# Minibinder substitutions against crocodile acyl-coenzyme A thioesterase 13

An aspartate set among mostly nonpolar helical side chains marks this site on acyl-coenzyme A thioesterase 13 from Crocodylus porosus. The binder is a 93-residue miniprotein that meets the site mainly through two helices. All structures and binding effects here are computed estimates, and confirming them would take experiments.

Target sequence: MNRIPSLQSQIRPGPWSDAHRHHTVCLDKALSSVLSIKCLSATPRKIVCEMKVEQDFITEHGTMHGGLTATLIDIVSTAALMNSEKGVLGVSVDMNITYISGAKLGEELQITAQILKQGKHMAFTSVDLTNKATKKLIAQGRHTKFMAY

Starting binder: SSGSSGDYDFDVELEKDKDGNIKLTLKAVSKNNPDKKYIFEIYKGKLKVTADDLLEKLKKVIEELAKKAKEPVDYILIAAIIIHGVQAMAALN

The two are predicted to dock like this:
Amino acid sequence: MNRIPSLQSQIRPGPWSDAHRHHTVCLDKALSSVLSIKCLSATPRKIVCEMKVEQDFITEHGTMHGGLTATLIDIVSTAALMNSEKGVLGVSVDMNITYISGAKLGEELQITAQILKQGKHMAFTSVDLTNKATKKLIAQGRHTKFMAY
Amino acid sequence: SSGSSGDYDFDVELEKDKDGNIKLTLKAVSKNNPDKKYIFEIYKGKLKVTADDLLEKLKKVIEELAKKAKEPVDYILIAAIIIHGVQAMAALN
């Protein structure tokens, strides 16, 4: 076990995480972190959200945990598909994420999801995670979902 | 589970068949016009954890986000968050 701030794992224990403490604590933090997310705009093919980086999201390297980045990409791309004209639910088939730079404490993040293509069985989305003020690119994601019939 | 936010009341409904398949649905119904509503299927299939345990774990997220919901898109965002949480739990098996 690395020298961890055991405060991080003790602050946010979830009942469903007792069996997988070191990994499930990260999942619990990701879910509680989205409490501050809000939608800035929405069209049938594009959703823009924002979220402020809080202390609880920060790793020992001083930047936001990559798991939260993946969570934001999943949530906002899913919202984009649900807001589309078809409004369909899907399941994730592939998510490719390029982590470009770290998000730091206090940064206001903008999460922009766009539908690249929505066919009968597959939906392809892209998500950019940027610093809202500077437009600095934090991460880019591609999220492919299988559309249930 | 149920709640109230802005112009809408919302609830998460569970349906369960004999084979153990569940269907979870988020509904948001306008307080001023009961015919105006949003219905989101958030999960369908088998789930190892009970649906009651799942709803309890998501309750805080739902209640906090619902306090801020003003526009129809806000409920879409809430639904997407719930779907993410349910699918993450399903993947843990």
């Amino acid at each position: 076990m690395n020298r961890i701030p055991s405060l991080q794992s003790q602050i946010r224990p979830g009942p469903w995480s007792d069996a997988h403490r070191h990994h499930t604590v990260c999942l619990d933090k990701a879910l509680s972190s989205v409490l501050s997310i809000k939608c800035l705009s929405a069209t049938p093919r594009k959703i823009v959200c924002e979220m402020k980086v809080e202390q609880d999201f920060i790793t020992e390297h001083g930047t936001m945990h990559g798991g939260l980045t993946a969570t934001l990409i999943d949530i906002v791309s899913t919202a984009a598909l649900m807001n589309s004209e078809k409004g369909v639910l899907g399941v994730s088939v592939d998510m490719n994420i390029t982590y470009i730079s770290g998000a730091k404490l206090g940064e206001e993040l903008q999460i922009t999801a766009q539908i690249l293509k929505q066919g009968k069985h597959m939906a392809f989305t892209s998500v950019d995670l940027t610093n809202k003020a500077t437009k600095k690119l934090i991460a880019q994601g591609r999220h492919t979902k299988f559309m249930a019939y | 589970s149920s709640g109230s936010s802005g112009d809408y009341d919302f609830d998460v409904e569970l349906e369960k068949d004999k084979d153990g398949n569940i269907k979870l649905t988020l509904k948001a119904v306008s307080k001023n016009n009961p015919d105006k509503k949003y219905i989101f299927e958030i999960y369908k299939g088998k789930l190892k954890v009970t649906a009651d345990d799942l709803l309890e774990k998501l309750k805080k997220v739902i209640e906090e986000l619902a306090k801020k919901a003003k526009e129809p898109v806000d409920y879409i965002l809430i639904a997407a968050i719930i779907i993410h949480g349910v699918q993450a739990m399903a993947a843990l098996n």

At the outset, binder helix 2 lies along the target's T71 to N83 stretch, where binder H84 forms a hydrogen bond with that aspartate, D74. Helix 1 covers target L35. Each design is made from, and compared with, the working design, meaning the best one so far. Substitutions always refer to the binder.

Design 1. Predicted binding to the target under I76L is impaired. The original isoleucine, on helix 2, rests against target A79, M82 and N83. With leucine the binder cannot be placed reliably, so there are no new contacts to compare. The two side chains are alike in size and hydrophobicity, which suggests that the branching of isoleucine matters here. I76 stays.

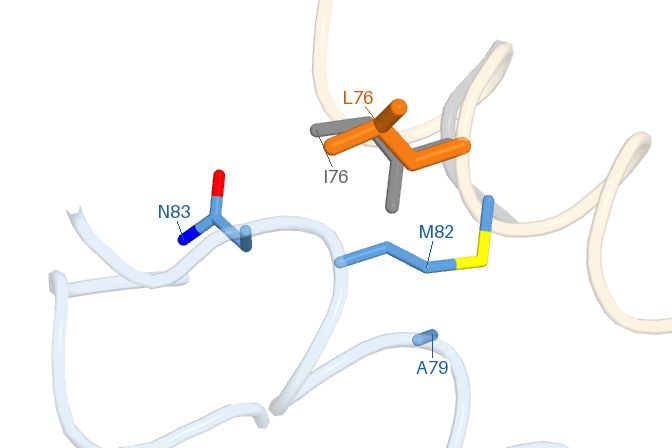
I76L beside target A79, M82 and N83, with the old side chain in gray, the new one in orange and target residues in blue. These views use one predicted model apiece and draw its polar contacts as dashes; only those that persist from model to model count as bonds in the text.

Design 2. With I42V, the binder is predicted to bind more strongly than the working design. On strand 3, I42 only grazes target L89, and the smaller valine makes no lasting contact. The binder shifts, bringing its L92 against target H23. The benefit may therefore be indirect, with the loss of a methyl group letting helix 2 settle differently. I42V is carried forward.

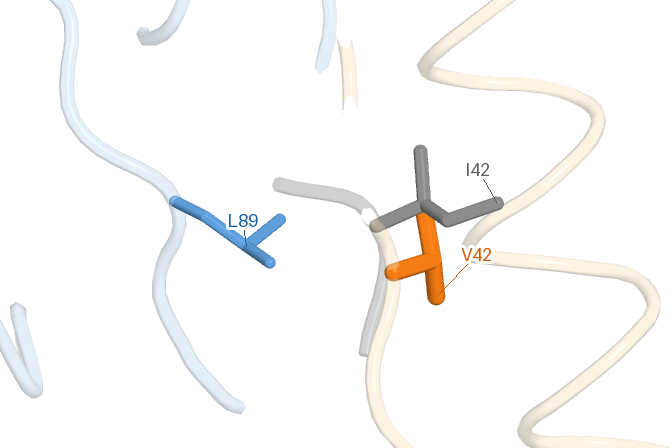
I42V with target L89.

Design 3. Modelled binding with H84Q worsens. The helix 2 histidine lies against target T71, D74 and I75 and hydrogen-bonds to D74. Glutamine still touches D74 and I75 but loses both T71 and the hydrogen bond, and binder L92 leaves target H23 as the pose moves. Although glutamine can also donate hydrogen bonds, the rigid ring probably presents its donor to the carboxylate better. H84 stays.

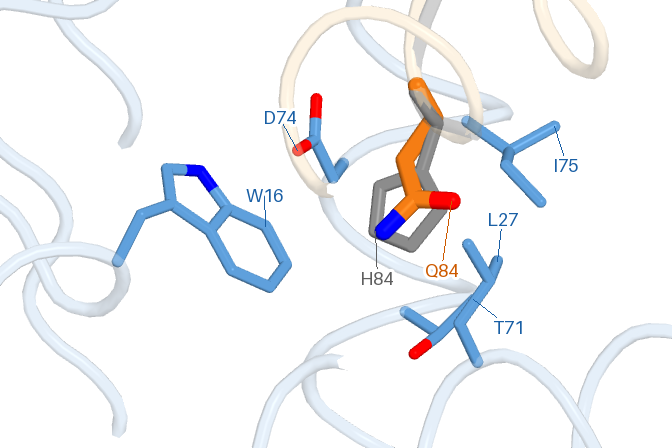
H84Q among target W16, L27, T71, D74 and I75.

Design 4. I76A with L92A: computed binding deteriorates sharply versus the working design. A76 touches the same target residues as isoleucine did, A79, M82 and N83, though with much less side chain to bury. Further along helix 2, A92 gives up the leucine's contacts with target H20 and H23, and the binder adopts a different pose. Reduced hydrophobic packing is a likely cause, but the two effects cannot be separated. Neither substitution is kept.

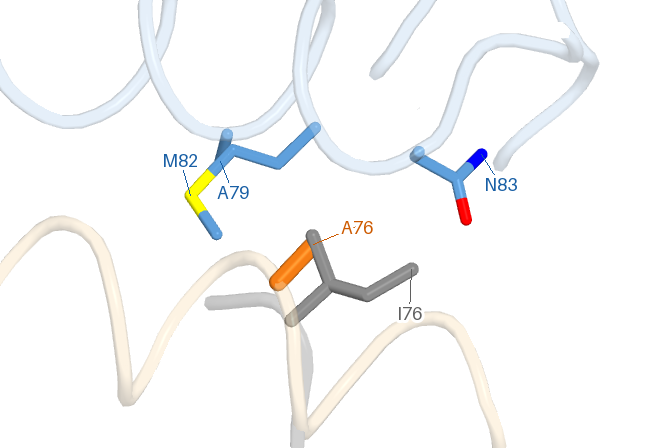
I76A beside target A79, M82 and N83.

Design 5. For the L77F variant, predicted affinity relative to the working design falls. Leucine on helix 2 meets target I37 and C49, whereas phenylalanine leaves I37 and reaches C39, I47, C49, I75, V76 and A79. The binder moves, and its H84 and A88 pick up target W16. However, binder K68 loses its hydrogen bond to the target L35 backbone, while binder A80 and L92 part from target I75 and H23 respectively. The bulky ring seems to win local contacts at the expense of the wider fit. L77 stays.

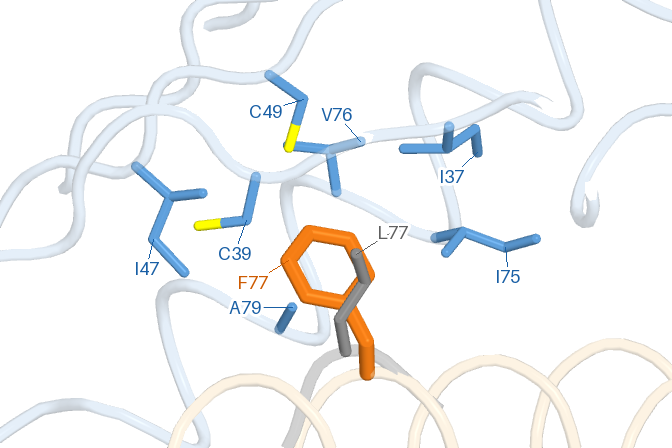
L77F among target I37, C39, I47, C49, I75, V76 and A79.

Design 6. Checked in silico, V61S with V73T looks like a large downgrade. V61 on helix 1 covers target L31 and L35, and V73 on helix 2 covers target C39 and A42. The variant yields no trustworthy pose. Both substitutions put a hydroxyl against a nonpolar patch, where shedding water is probably poorly repaid, but either could account for most of the loss. Both valines stay.

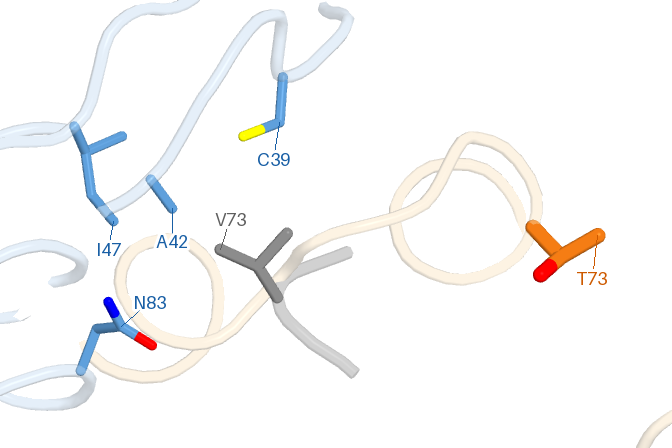
V73T, laid onto the earlier design's pose, with target C39, A42, I47 and N83.

Design 7. Predicted binding under G85F is improved. Glycine on helix 2 scarcely reaches target L27, while phenylalanine, with a shift in pose, lies against L27, A30, L31 and V34. The ring appears to fill an open hydrophobic space, and replacing glycine may also steady the helix. G85F joins I42V in the working design.

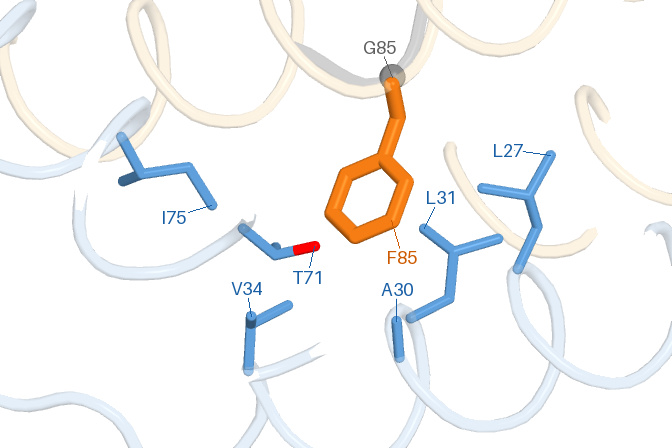
G85F among target L27, A30, L31, V34, T71 and I75.

Design 8. With I76D, the binder is expected to bind far more weakly than the working design. Isoleucine covers target A79, M82 and N83, and no dependable placement emerges for the aspartate variant. Those neighbours offer no positive charge, so burying a carboxylate is probably costly, on top of losing the isoleucine's shape. I76 again stays.

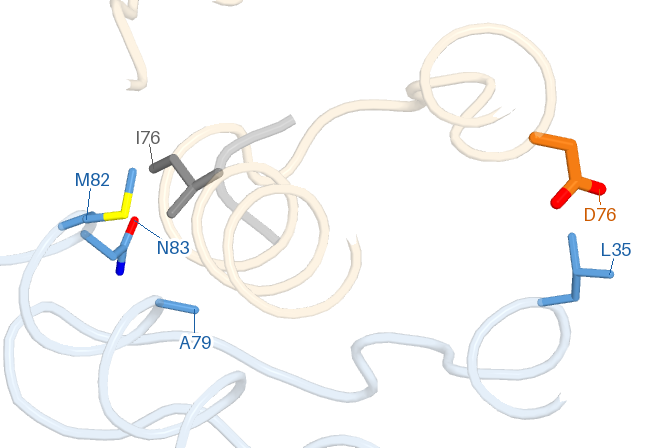
I76D, laid onto the earlier design's pose, with target L35, A79, M82 and N83.

Design 9. Computed binding with A88L and A91R worsens. On helix 2, A88 sits against target L27, which the larger leucine only brushes. Position 91 has no stable contact before or after. Binder A79 gains target M82, but on helix 1, L54 leaves target D28, and K57 loses both target L31 and its hydrogen bond to the D28 backbone. That loosening may explain the result, without showing which substitution causes it. Neither is kept.

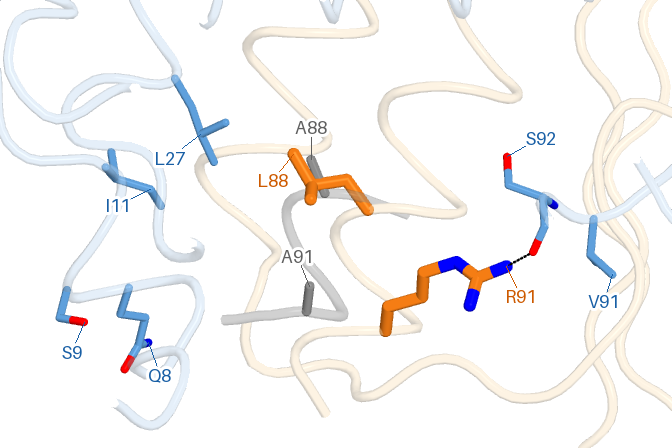
A88L and A91R with target Q8, S9, I11, L27, V91 and S92.

Design 10. E41D with A51S: predicted binding improves over the working design. E41 on strand 3 skims target L89, while D41 makes no persistent contact, and neither does alanine or serine at loop position 51. As the pose shifts, binder V12 takes over from F40 against target M82, and binder L54 leaves target L27 and D28. These contacts do not clearly explain the gain, and both substitutions are carried forward as a pair.

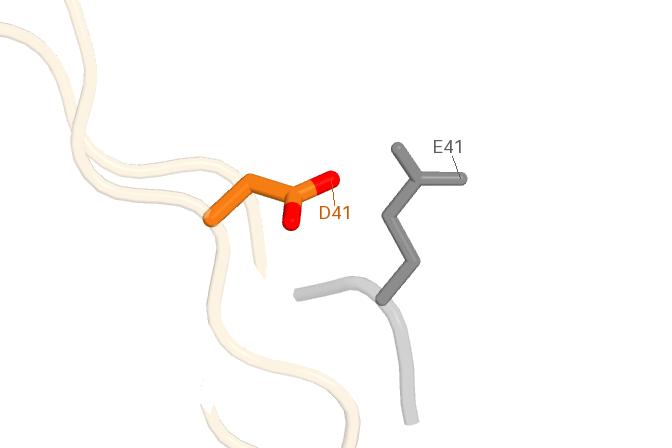
E41D, with the old binder laid onto the new pose and no target residue near enough to draw.

Design 11. For the I81L variant, modelled affinity stays about level. Both side chains reach from helix 2 to target V34 and I75. A shift brings binder L65 against target I37 and gives binder H84 a hydrogen bond to target T71, with no clear net benefit. This patch seems less particular about branching than the one facing position 76. The working design keeps I81.

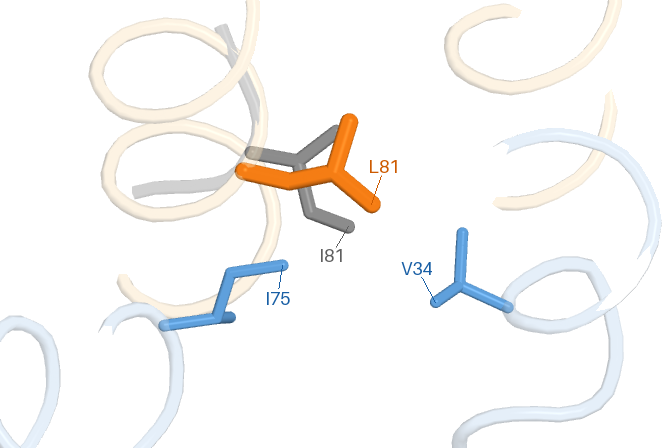
I81L beside target V34 and I75.

Design 12. Checked in silico, M89V with A91M looks like a wash. Both positions are on helix 2, where residue 89 only grazes target L27 in either form and residue 91 remains without a lasting contact. The pose moves, and binder V12 and K57 lose packing against target M82 and D28 respectively, at no evident cost. The substituted positions appear peripheral, and neither change is kept.

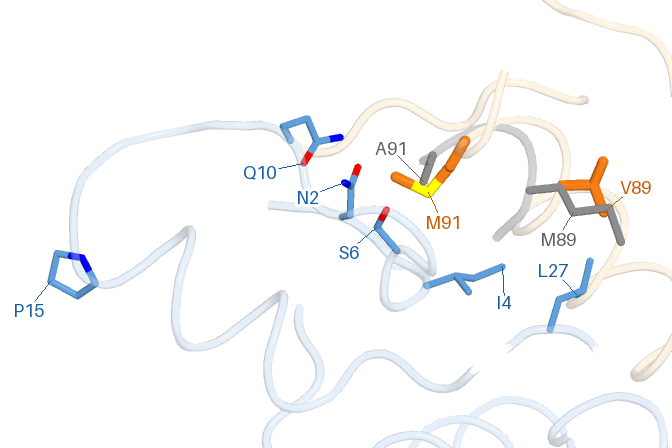
M89V and A91M with target N2, I4, S6, Q10, P15 and L27.

Design 13. Predicted binding under K57N is essentially preserved. The helix 1 lysine lies against target D28 and L31, forms a salt bridge with D28, and hydrogen-bonds to the D28 backbone and to S32. In a shifted pose, asparagine is left with only hydrogen bonding to D28. The lysine's polar contacts may be worth little overall because water competes for them. The working design keeps K57.

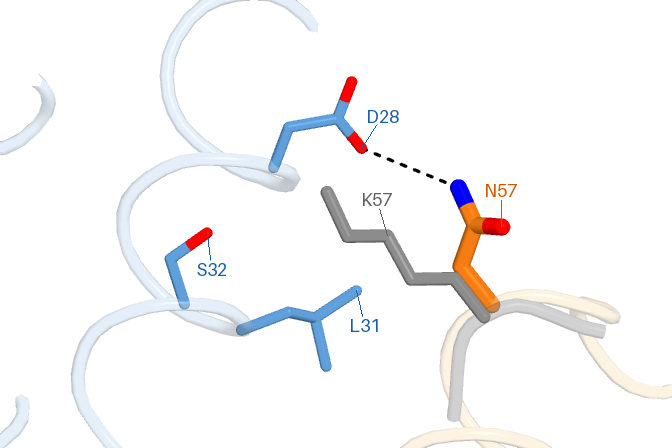
K57N beside target D28, L31 and S32.

Design 14. With S1A, the binder is predicted to bind about as strongly as the working design. Neither residue holds a target contact from the N-terminal loop, so removing the hydroxyl probably leaves the interface undisturbed. The substitution is not kept.

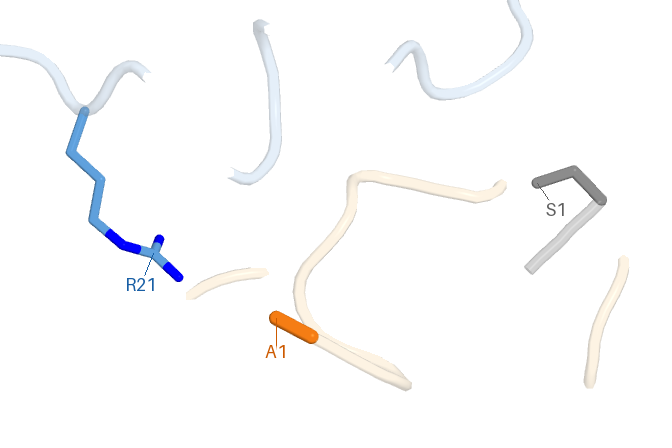
S1A with target R21, the old binder being laid onto the new pose.

Design 15. Computed binding with F10Q and L14F roughly holds. On strand 1, F10 rests against target L89 and L14 against target I4. Afterwards Q10 only brushes L89 and F14 has no stable contact, but binder V12 now meets L89. The valine may compensate, or these strand contacts may simply contribute little. Neither substitution is kept.

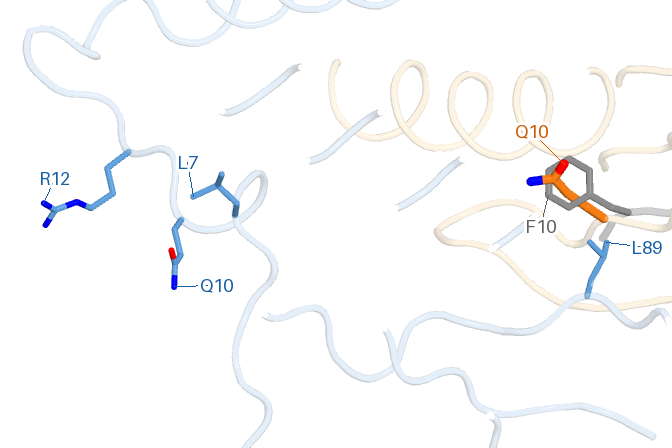
F10Q with target L7, Q10, R12 and L89.

Design 16. Y8R with L65N: predicted binding deteriorates greatly versus the working design. Y8 on strand 1 lightly touches target R12, whereas R8 makes no lasting contact. On helix 1, N65 trades the leucine's packing against target L35 for a hydrogen bond to the V34 backbone. In the shifted pose, binder L54 gains target L27 and binder H84 hydrogen-bonds to target T71, but binder V12 loses target M82 and binder K57 loses target L31 and S32. Lost hydrophobic cover on L35 and repulsion between the arginines are both plausible causes, and neither is isolated. The pair is dropped.

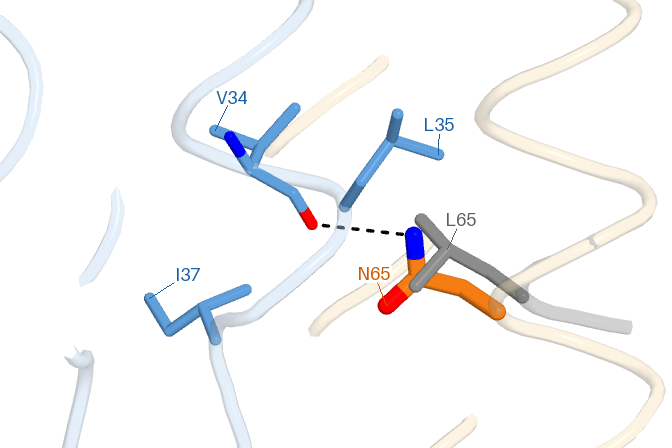
L65N beside target V34, L35 and I37.

The best overall is design 10, which carries E41D, I42V, A51S and G85F. It is predicted to bind far better than the starting binder, and its interface is modelled with confidence.

Final binder: SSGSSGDYDFDVELEKDKDGNIKLTLKAVSKNNPDKKYIFDVYKGKLKVTSDDLLEKLKKVIEELAKKAKEPVDYILIAAIIIHFVQAMAALN

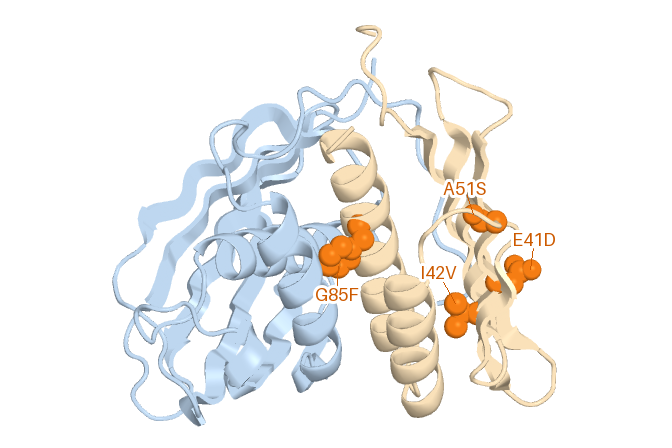
The whole final complex, with the target in pale blue, the binder in pale orange and side chains that differ from the start as orange spheres.

The predictions favor a binder whose helix 2 carries the interface with closely fitted hydrophobic side chains and a histidine at 84 to hydrogen-bond with target D74. They favor isoleucine at 76 against target A79, M82 and N83, leucine over phenylalanine at 77 beside target I37 and C49, and phenylalanine at 85 on target L27, A30, L31 and V34. Either isoleucine or leucine serves at 81. Nonpolar residues also appear preferable at binder 61 and 65 over target L35, at 73 near target C39 and A42, and at 92 near target H23, although that evidence comes only from paired substitutions.

The predictions tolerate the changes tried at binder 1, 10, 14, 57 and 89, and suggest that small changes outside the main contacts, such as I42V, can help indirectly. They disfavor polar or charged side chains on the nonpolar patches, glutamine in place of H84, and extra bulk where a side chain already fits.